The target is a KTSC domain-containing protein from Fructobacillus fructosus.

Target sequence: MEWISMFSSNIDAAAFDDNDHSLYIRFKSGSVYQYPNTDKQIYHGLLNAGSKGSYHAAFIKNRTYIKIS

Starting nanobody, numbered sequentially along the chain: QVQLVETGGGLVQAGGSLRLSCVASGGTFRISMEGWFRQAPGKERDFVAGINVGDGKTYYQDSVKGRFTISRDNAKNTVYLQMNSLKPEDTAVYYCKALASSLSDPRNNFDVWGRGTLVTVSS

The predicted pose of the binder on its target:
């Protein structure tokens, strides 16, 4: 899977793995979160959002997650 | 099983207004986030607006800010998109989207999409 860098105060990069249907977010702190069972359109929405932090709060923050690091 | 049904699409002249509705139904579930996406001919499905059900905060794609308003009636499980000052470039199939979970396992989220409603804006 490919990591795409972002302009955000908190989010460093995001990726989507088509094999496990997971959204991955790496924060500028270095933490990496996996969001399983996430529709790929949510990932595309994050890439297109004018404010990545606002989009994250609206559509990502409350999802079930696994902290990888 | 959760179902989302959009209504309110149609043909409108540029500068006009439409109000889309999306009703959620079907079994025992909780919606935490809801929103609207759209797909123009030949394009990918794109974010339009979102609302966090818990705190009511709203979020908009830059191209619709000031023209579109998302709101939710929690008692009716219905989300609305008020579209004002419509432009031909707003022509698309509009999809309602929800993040839901079962009441028995609120940590187990799943995405639900509506079937879409066509909005055509003529010049």
């Amino acid at each position: 899977m490919e990591w795409i860098s972002m302009f955000s105060s908190n989010i460093d990069a995001a990726a989507f793995d088509d094999n496990d249907h997971s959204l991955y977010i790496r924060f500028k702190s270095g933490s990496v979160y996996q969001y399983p069972n996430t529709d790929k359109q949510i990932y595309h929405g994050l890439l297109n959002a004018g404010s990545k932090g606002s989009y994250h709060a609206a559509f990502i923050k409350n999802r079930t997650y696994i902290k990888i690091s | 099983q959760v179902q989302l049904v959009e209504t309110g699409g149609g043909l409108v002249q540029a500068g006009g207004s439409l109000r889309l509705s999306c009703v959620a139904s079907g079994g025992t579930f909780r919606i935490s986030m809801e929103g609207w996406f759209r797909q123009a001919p030949g394009k990918e499905r794109d974010f339009v607006a979102g609302i966090n059900v818990g705190d009511g905060k709203t979020y908009y794609q830059d191209s619709v800010k000031g023209r579109f308003t998302i709101s939710r009636d929690n008692a009716k499980n219905t989300v609305y998109l008020q579209m004002n000052s419509l432009k031909p470039e707003d022509t698309a199939v509009y999809y309602c989207k929800a993040l839901a979970s079962s009441l028995s396992d609120p940590r187990n989220n799943f995405d639900v999409w509506g079937r879409g409603t066509l909005v055509t804006v003529s010049s």

All structures and binding effects described here are inferred by computation, not observed in experiments.

The first design carries L99V in the binder's CDR3 and underperforms the starting nanobody in silico. L99 rests against the target's R63, whereas the valine variant yields no reliable pose. Valine is shorter and branches nearer the backbone, so it may fit poorly against the arginine's long stem.

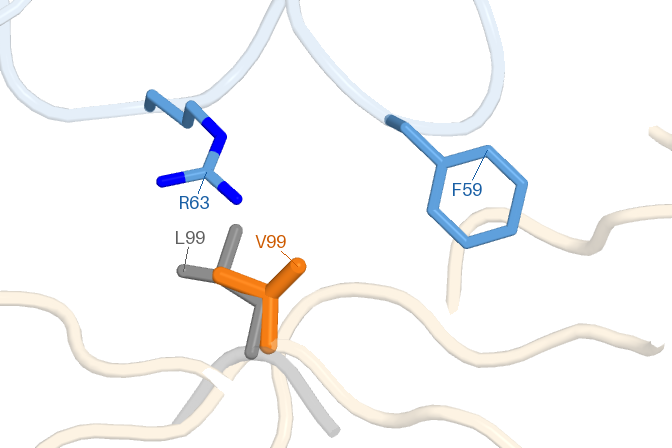
L99V near target F59 and R63, with the old side chain gray, the new one orange and target residues blue. The close-ups each come from a single predicted structure, whose polar contacts are dashed; only those that persist from model to model count as bonds in the text.

S32Y/M33N, in CDR1, outperforms the starting nanobody in silico and becomes the best design so far. Binder S32 has no steady partner, and Y32 only grazes target N62. Binder M33 lies against target A58 and F59, while N33 hydrogen-bonds to the backbone of A58. An amide suits an exposed helix end, which may explain the gain, but the two edits cannot be credited separately.

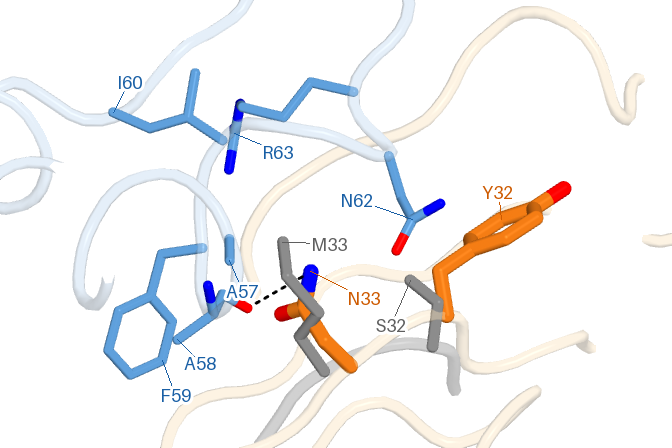
S32Y/M33N beside target A58, F59 and N62.

With D55Y in CDR2, the design underperforms the best so far by a wide margin in silico. Binder D55 just brushes target K61, and tyrosine finds no lasting contact. So faint a contact hardly explains the loss, although a negative charge near the lysine could matter even at a distance.

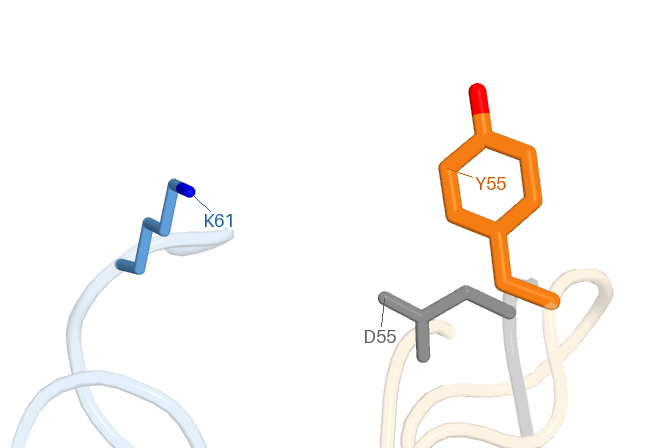
D55Y near target K61.

N108Y/D111Y, in CDR3, also underperforms heavily in silico. Binder N108 only skims target N37 and T64, but D111 hydrogen-bonds to the backbone of target D39, sits against D39 and I42, and forms a salt bridge with R63. The variant cannot be placed with confidence. Losing the aspartate is a plausible cause, though either added ring might crowd the site.

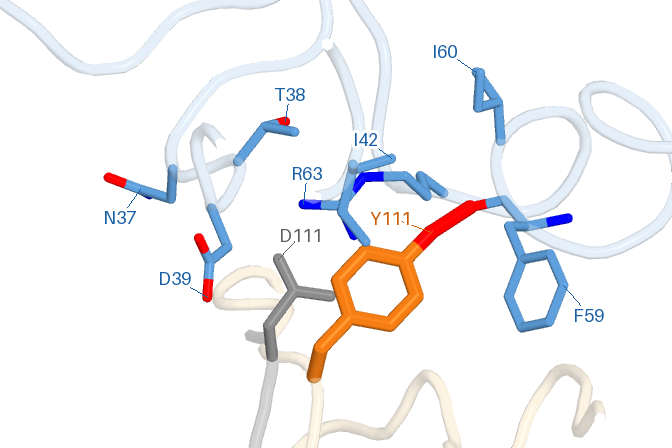
D111Y among target D39, I42 and R63.

The next design, G35N/D55Y, greatly underperforms in silico. Binder G35, in CDR1, lightly touches target F59, and D55 lightly touches K61; after the edits, no dependable pose emerges. D55Y is already costly alone, so this says little about asparagine at position 35.

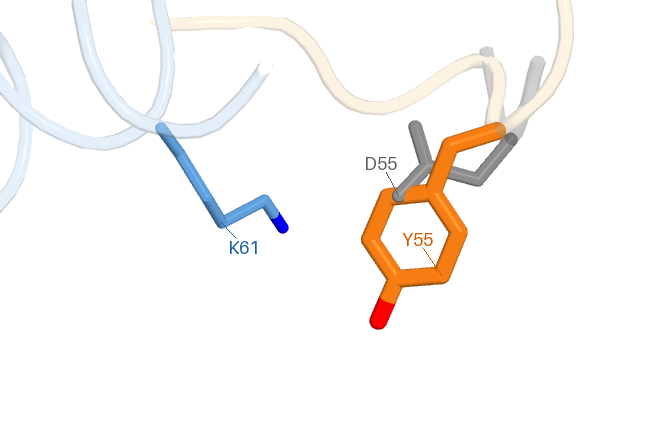
D55Y near target K61, laid onto the earlier design's pose.

For Y32F/D55L, the result in silico is again severe underperformance. Binder F32 grazes target N62 just as tyrosine does, while L55 loses the slight contact with target K61. Two different uncharged replacements for D55 now accompany large losses, which suggests that its charge matters, although Y32F may contribute.

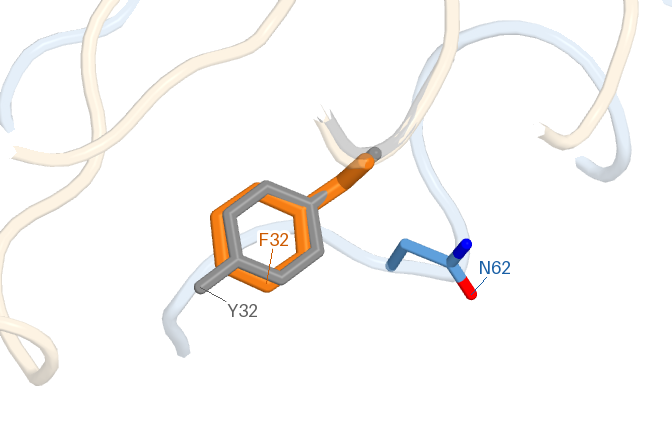
Y32F beside target N62.

R107D/N109I, in CDR3, underperforms sharply in silico. Binder R107 makes a backbone hydrogen bond to target T64. Binder N109 nestles against R63 and T64 and hydrogen-bonds to both the backbone and side chain of T64. The variant has no trustworthy pose. Isoleucine's side chain cannot make hydrogen bonds, and reversing the charge at 107 may disturb the loop, so either edit could be responsible.

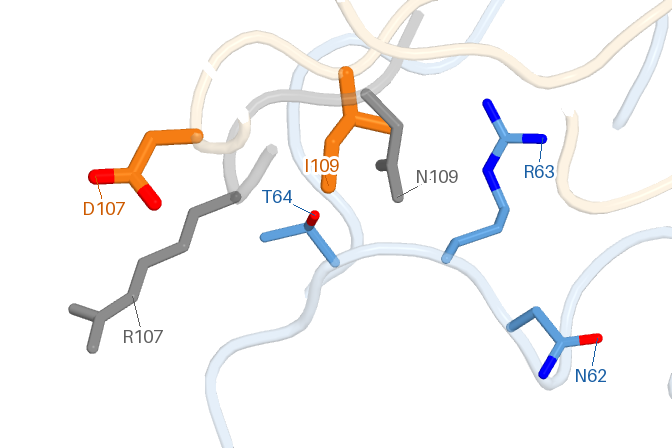
R107D/N109I near target N62, R63 and T64, laid onto the earlier design's pose.

Combining N33M/N109Q gives a design that underperforms in silico. Binder Q109 keeps the asparagine's contacts with target R63 and T64. The restored M33 leans on target A58, F59 and N62 but gives up the hydrogen bond to the A58 backbone, and binder K97 loses contact with F59. The missing hydrogen bond is the likelier cause, since glutamine preserves the chemistry at 109.

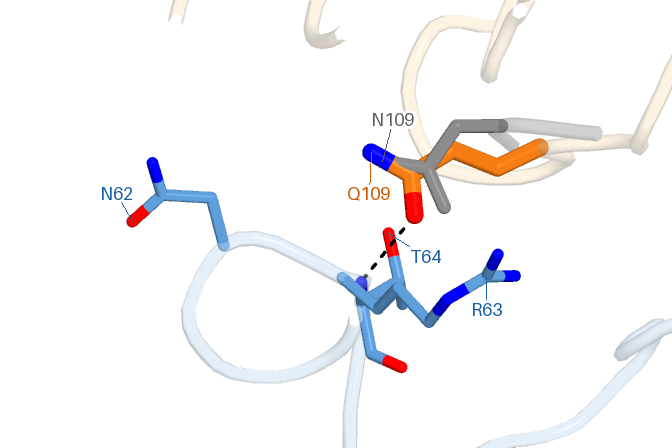
N109Q beside target N62, R63 and T64.

G35E/D111L underperforms by a large margin in silico, with no convincing pose. Leucine cannot reproduce binder D111's salt bridge to target R63 or its hydrogen bond to the D39 backbone. Glutamate, meanwhile, adds bulk and charge where binder G35 lies close to target F59. Both are plausible liabilities.

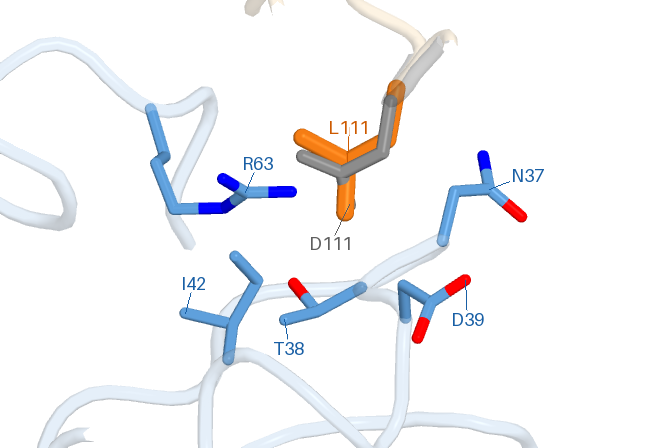
D111L among target D39, I42 and R63, laid onto the earlier design's pose.

On its own, L99I strongly underperforms in silico. In the best design so far, binder L99 lies against target N62 and R63, but the isoleucine variant settles into no clear pose. The two side chains match in size and hydrophobicity, so shape probably matters: like valine, isoleucine branches next to the backbone.

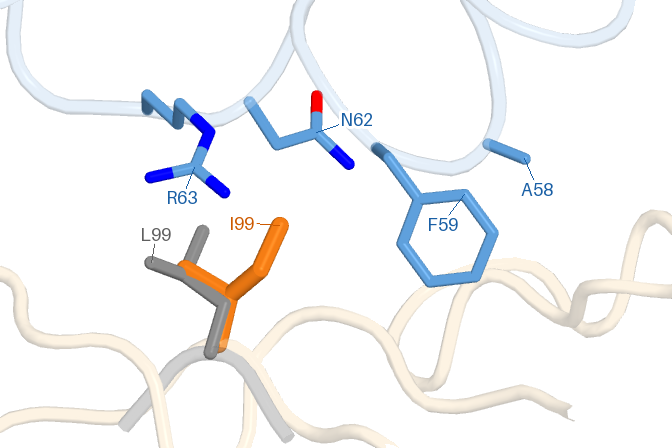
L99I near target F59, N62 and R63.

A design with G35H/Y59P underperforms drastically in silico and has no reliable placement. Binder Y59, in CDR2, covers target S54, A57 and A58. Proline removes that ring and may distort the binder's strand, while histidine may crowd target F59. No edit at binder position 35 has been tested alone, so its role stays uncertain.

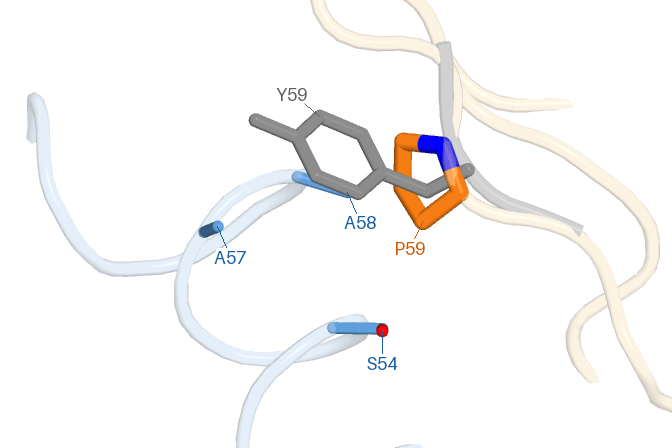
Y59P near target S54, A57 and A58, laid onto the earlier design's pose.

L99I/F110I underperforms in silico, though less than L99I alone. Binder I99 now touches target F59 and R63 instead of N62 and R63, and I110 loses phenylalanine's glancing contact with target N37. Binder N33 gains contact with A58 and a hydrogen bond to N62, while W113 no longer rests on target D39. The smaller residue at 110 may help CDR3 accommodate I99, without making up for the missing leucine.

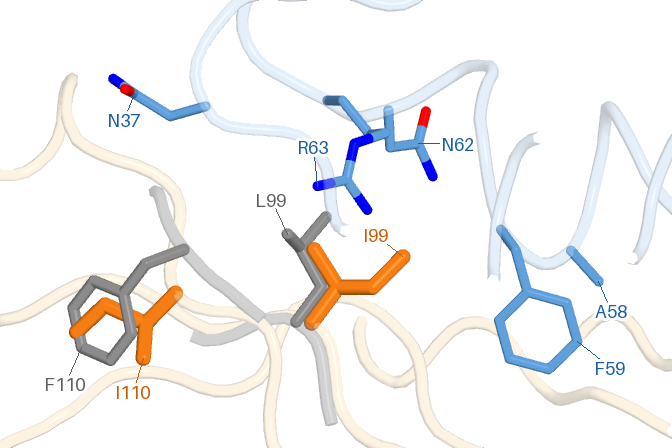
L99I/F110I near target N37, F59, N62 and R63.

With L99D, the design underperforms steeply in silico. Leucine's contacts with target N62 and R63 give way to an uncertain pose. An acid beside an arginine might look attractive, but this position seems to need leucine's nonpolar shape more than a complementary charge.

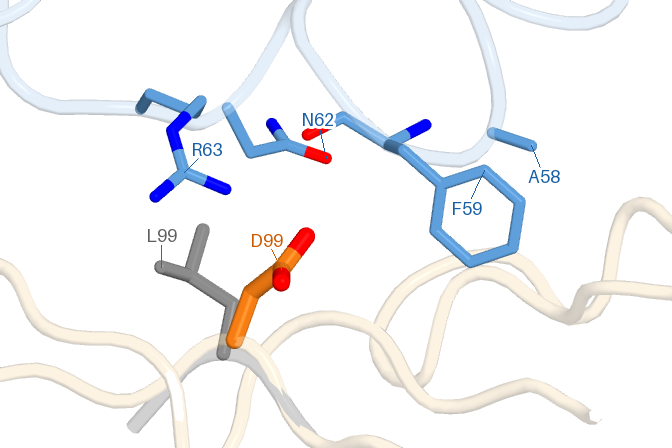
L99D near target F59, N62 and R63, laid onto the earlier design's pose.

Y32M/N109Q outperforms the best design so far in silico, and both edits are carried forward alongside N33. Binder M32 has no steady contact where tyrosine grazed target N62, and Q109 retains the contacts with R63 and T64. Binder K97 and W113 no longer rest on target F59 and D39, respectively. These contacts do not explain the gain. Still, Q109 is evidently tolerated, which points further toward N33M as the cause of their joint loss earlier.

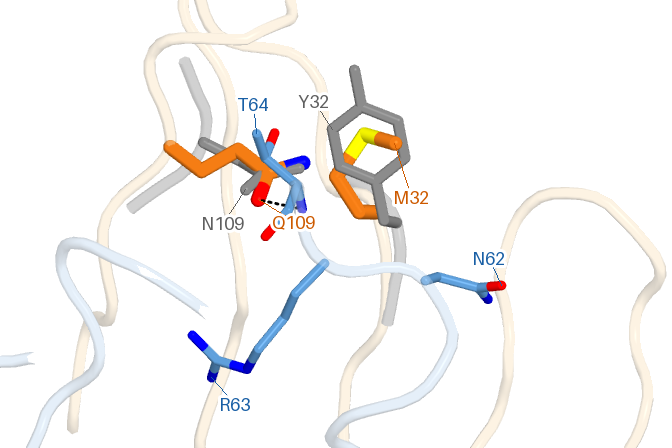
Y32M/N109Q near target N62, R63 and T64.

G54K/L103G, spanning CDR2 and CDR3, underperforms this new best in silico. Neither position touches the target steadily before or after, and binder N33 even gains contact with target N62. The cause may be indirect, since removing or adding a glycine changes the shapes a loop can adopt.

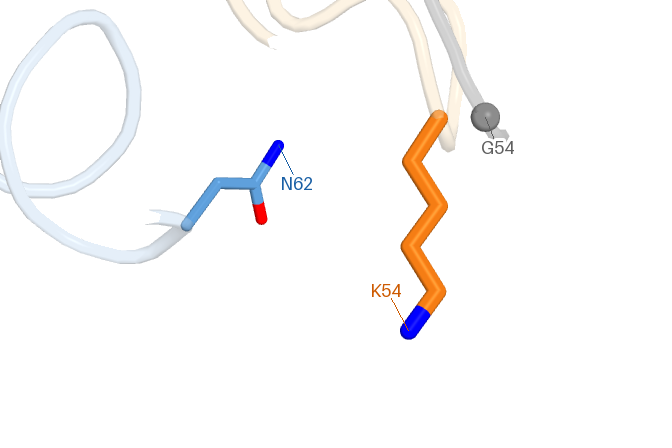
G54K with target N62.

Y59V outperforms by a wide margin in silico and becomes the best design so far. Where tyrosine covers target S54, A57 and A58, valine fits against S54, Y55, A58 and F59. Binder M32 now touches target N62 and forms a backbone hydrogen bond with it, and N33 hydrogen-bonds to the F59 backbone. Binder F37 loses contact with target Y55, and binder E44 and Q61 lose hydrogen bonds to N48 and the G50 backbone. A compact side chain that, unlike proline, suits a strand may let the target's helix sit closer.

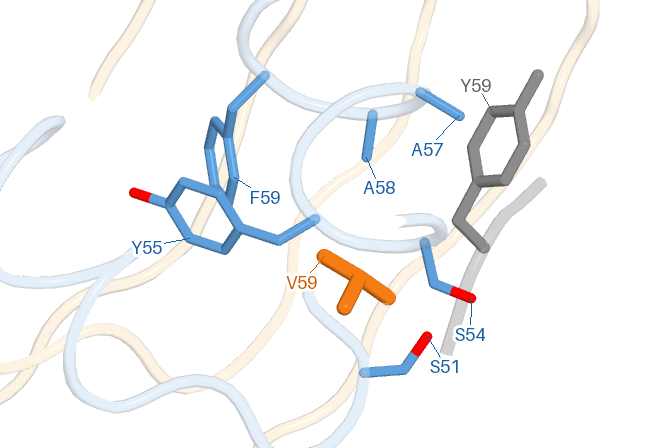
Y59V against target S54, Y55, A58 and F59.

K97M, in CDR3, underperforms in silico. Binder K97 touches target I42 and lies near the like charge of R63; methionine removes that repulsion and touches both I42 and F59. However, binder N33 shifts its hydrogen bond from the backbone of target F59 to that of A58 and gains contact with N62, while binder N52 loses contact with A58. Lysine may help hold the preferred arrangement, so relieving an apparent charge conflict need not help.

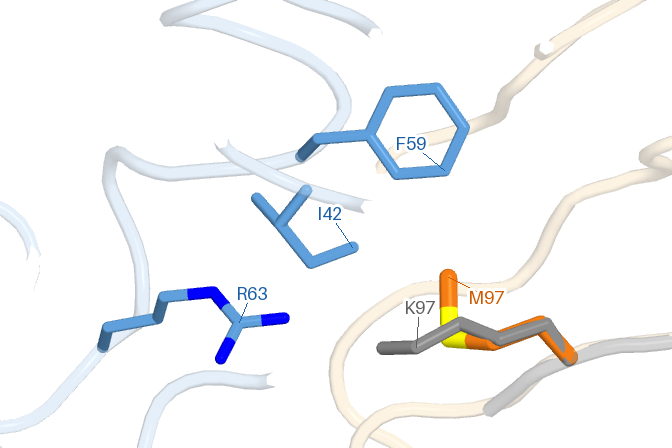
K97M among target I42, F59 and R63.

The best design overall carries S32M/M33N/Y59V/N109Q. It far outperforms the starting nanobody in silico, and its interface is predicted with confidence.

Final sequence: QVQLVETGGGLVQAGGSLRLSCVASGGTFRIMNEGWFRQAPGKERDFVAGINVGDGKTVYQDSVKGRFTISRDNAKNTVYLQMNSLKPEDTAVYYCKALASSLSDPRNQFDVWGRGTLVTVSS

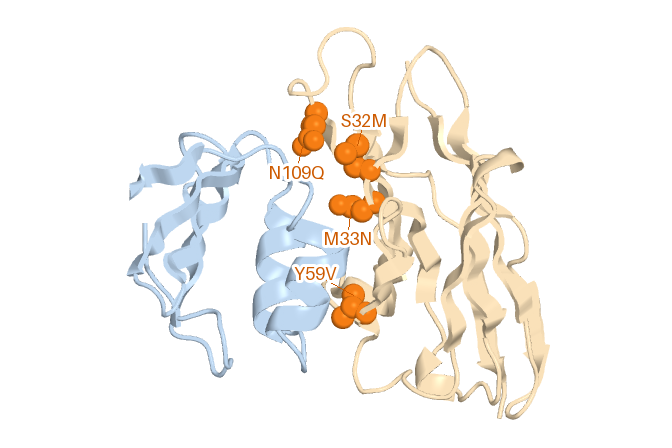
The final complex, with the target pale blue, the binder pale orange and the changed side chains as orange spheres.

For this target, the predictions favor a nonpolar patch bordered by polar contacts. Compact V59 and the framework aromatics F37 and F47 of the binder cover the helical surface around target Y55 and F59. Binder N33 and N52 offer amides to N62 and nearby backbone, with M32 also resting on N62. An amide at binder 109 and the backbone of R107 hold target T64, while framework D46 and W113 hydrogen-bond to target N48 and D39.

The predictions also favor keeping aspartates at binder 55 and 111, which form salt bridges with target K61 and R63 in the final model, along with leucine at 99 and lysine at 97. They argue against uncharged replacements for D55 and against valine, isoleucine or aspartate at 99. Replacing G35 or D111, or placing proline at 59 or isoleucine at 109, also looks unfavorable, though that evidence comes only from paired edits.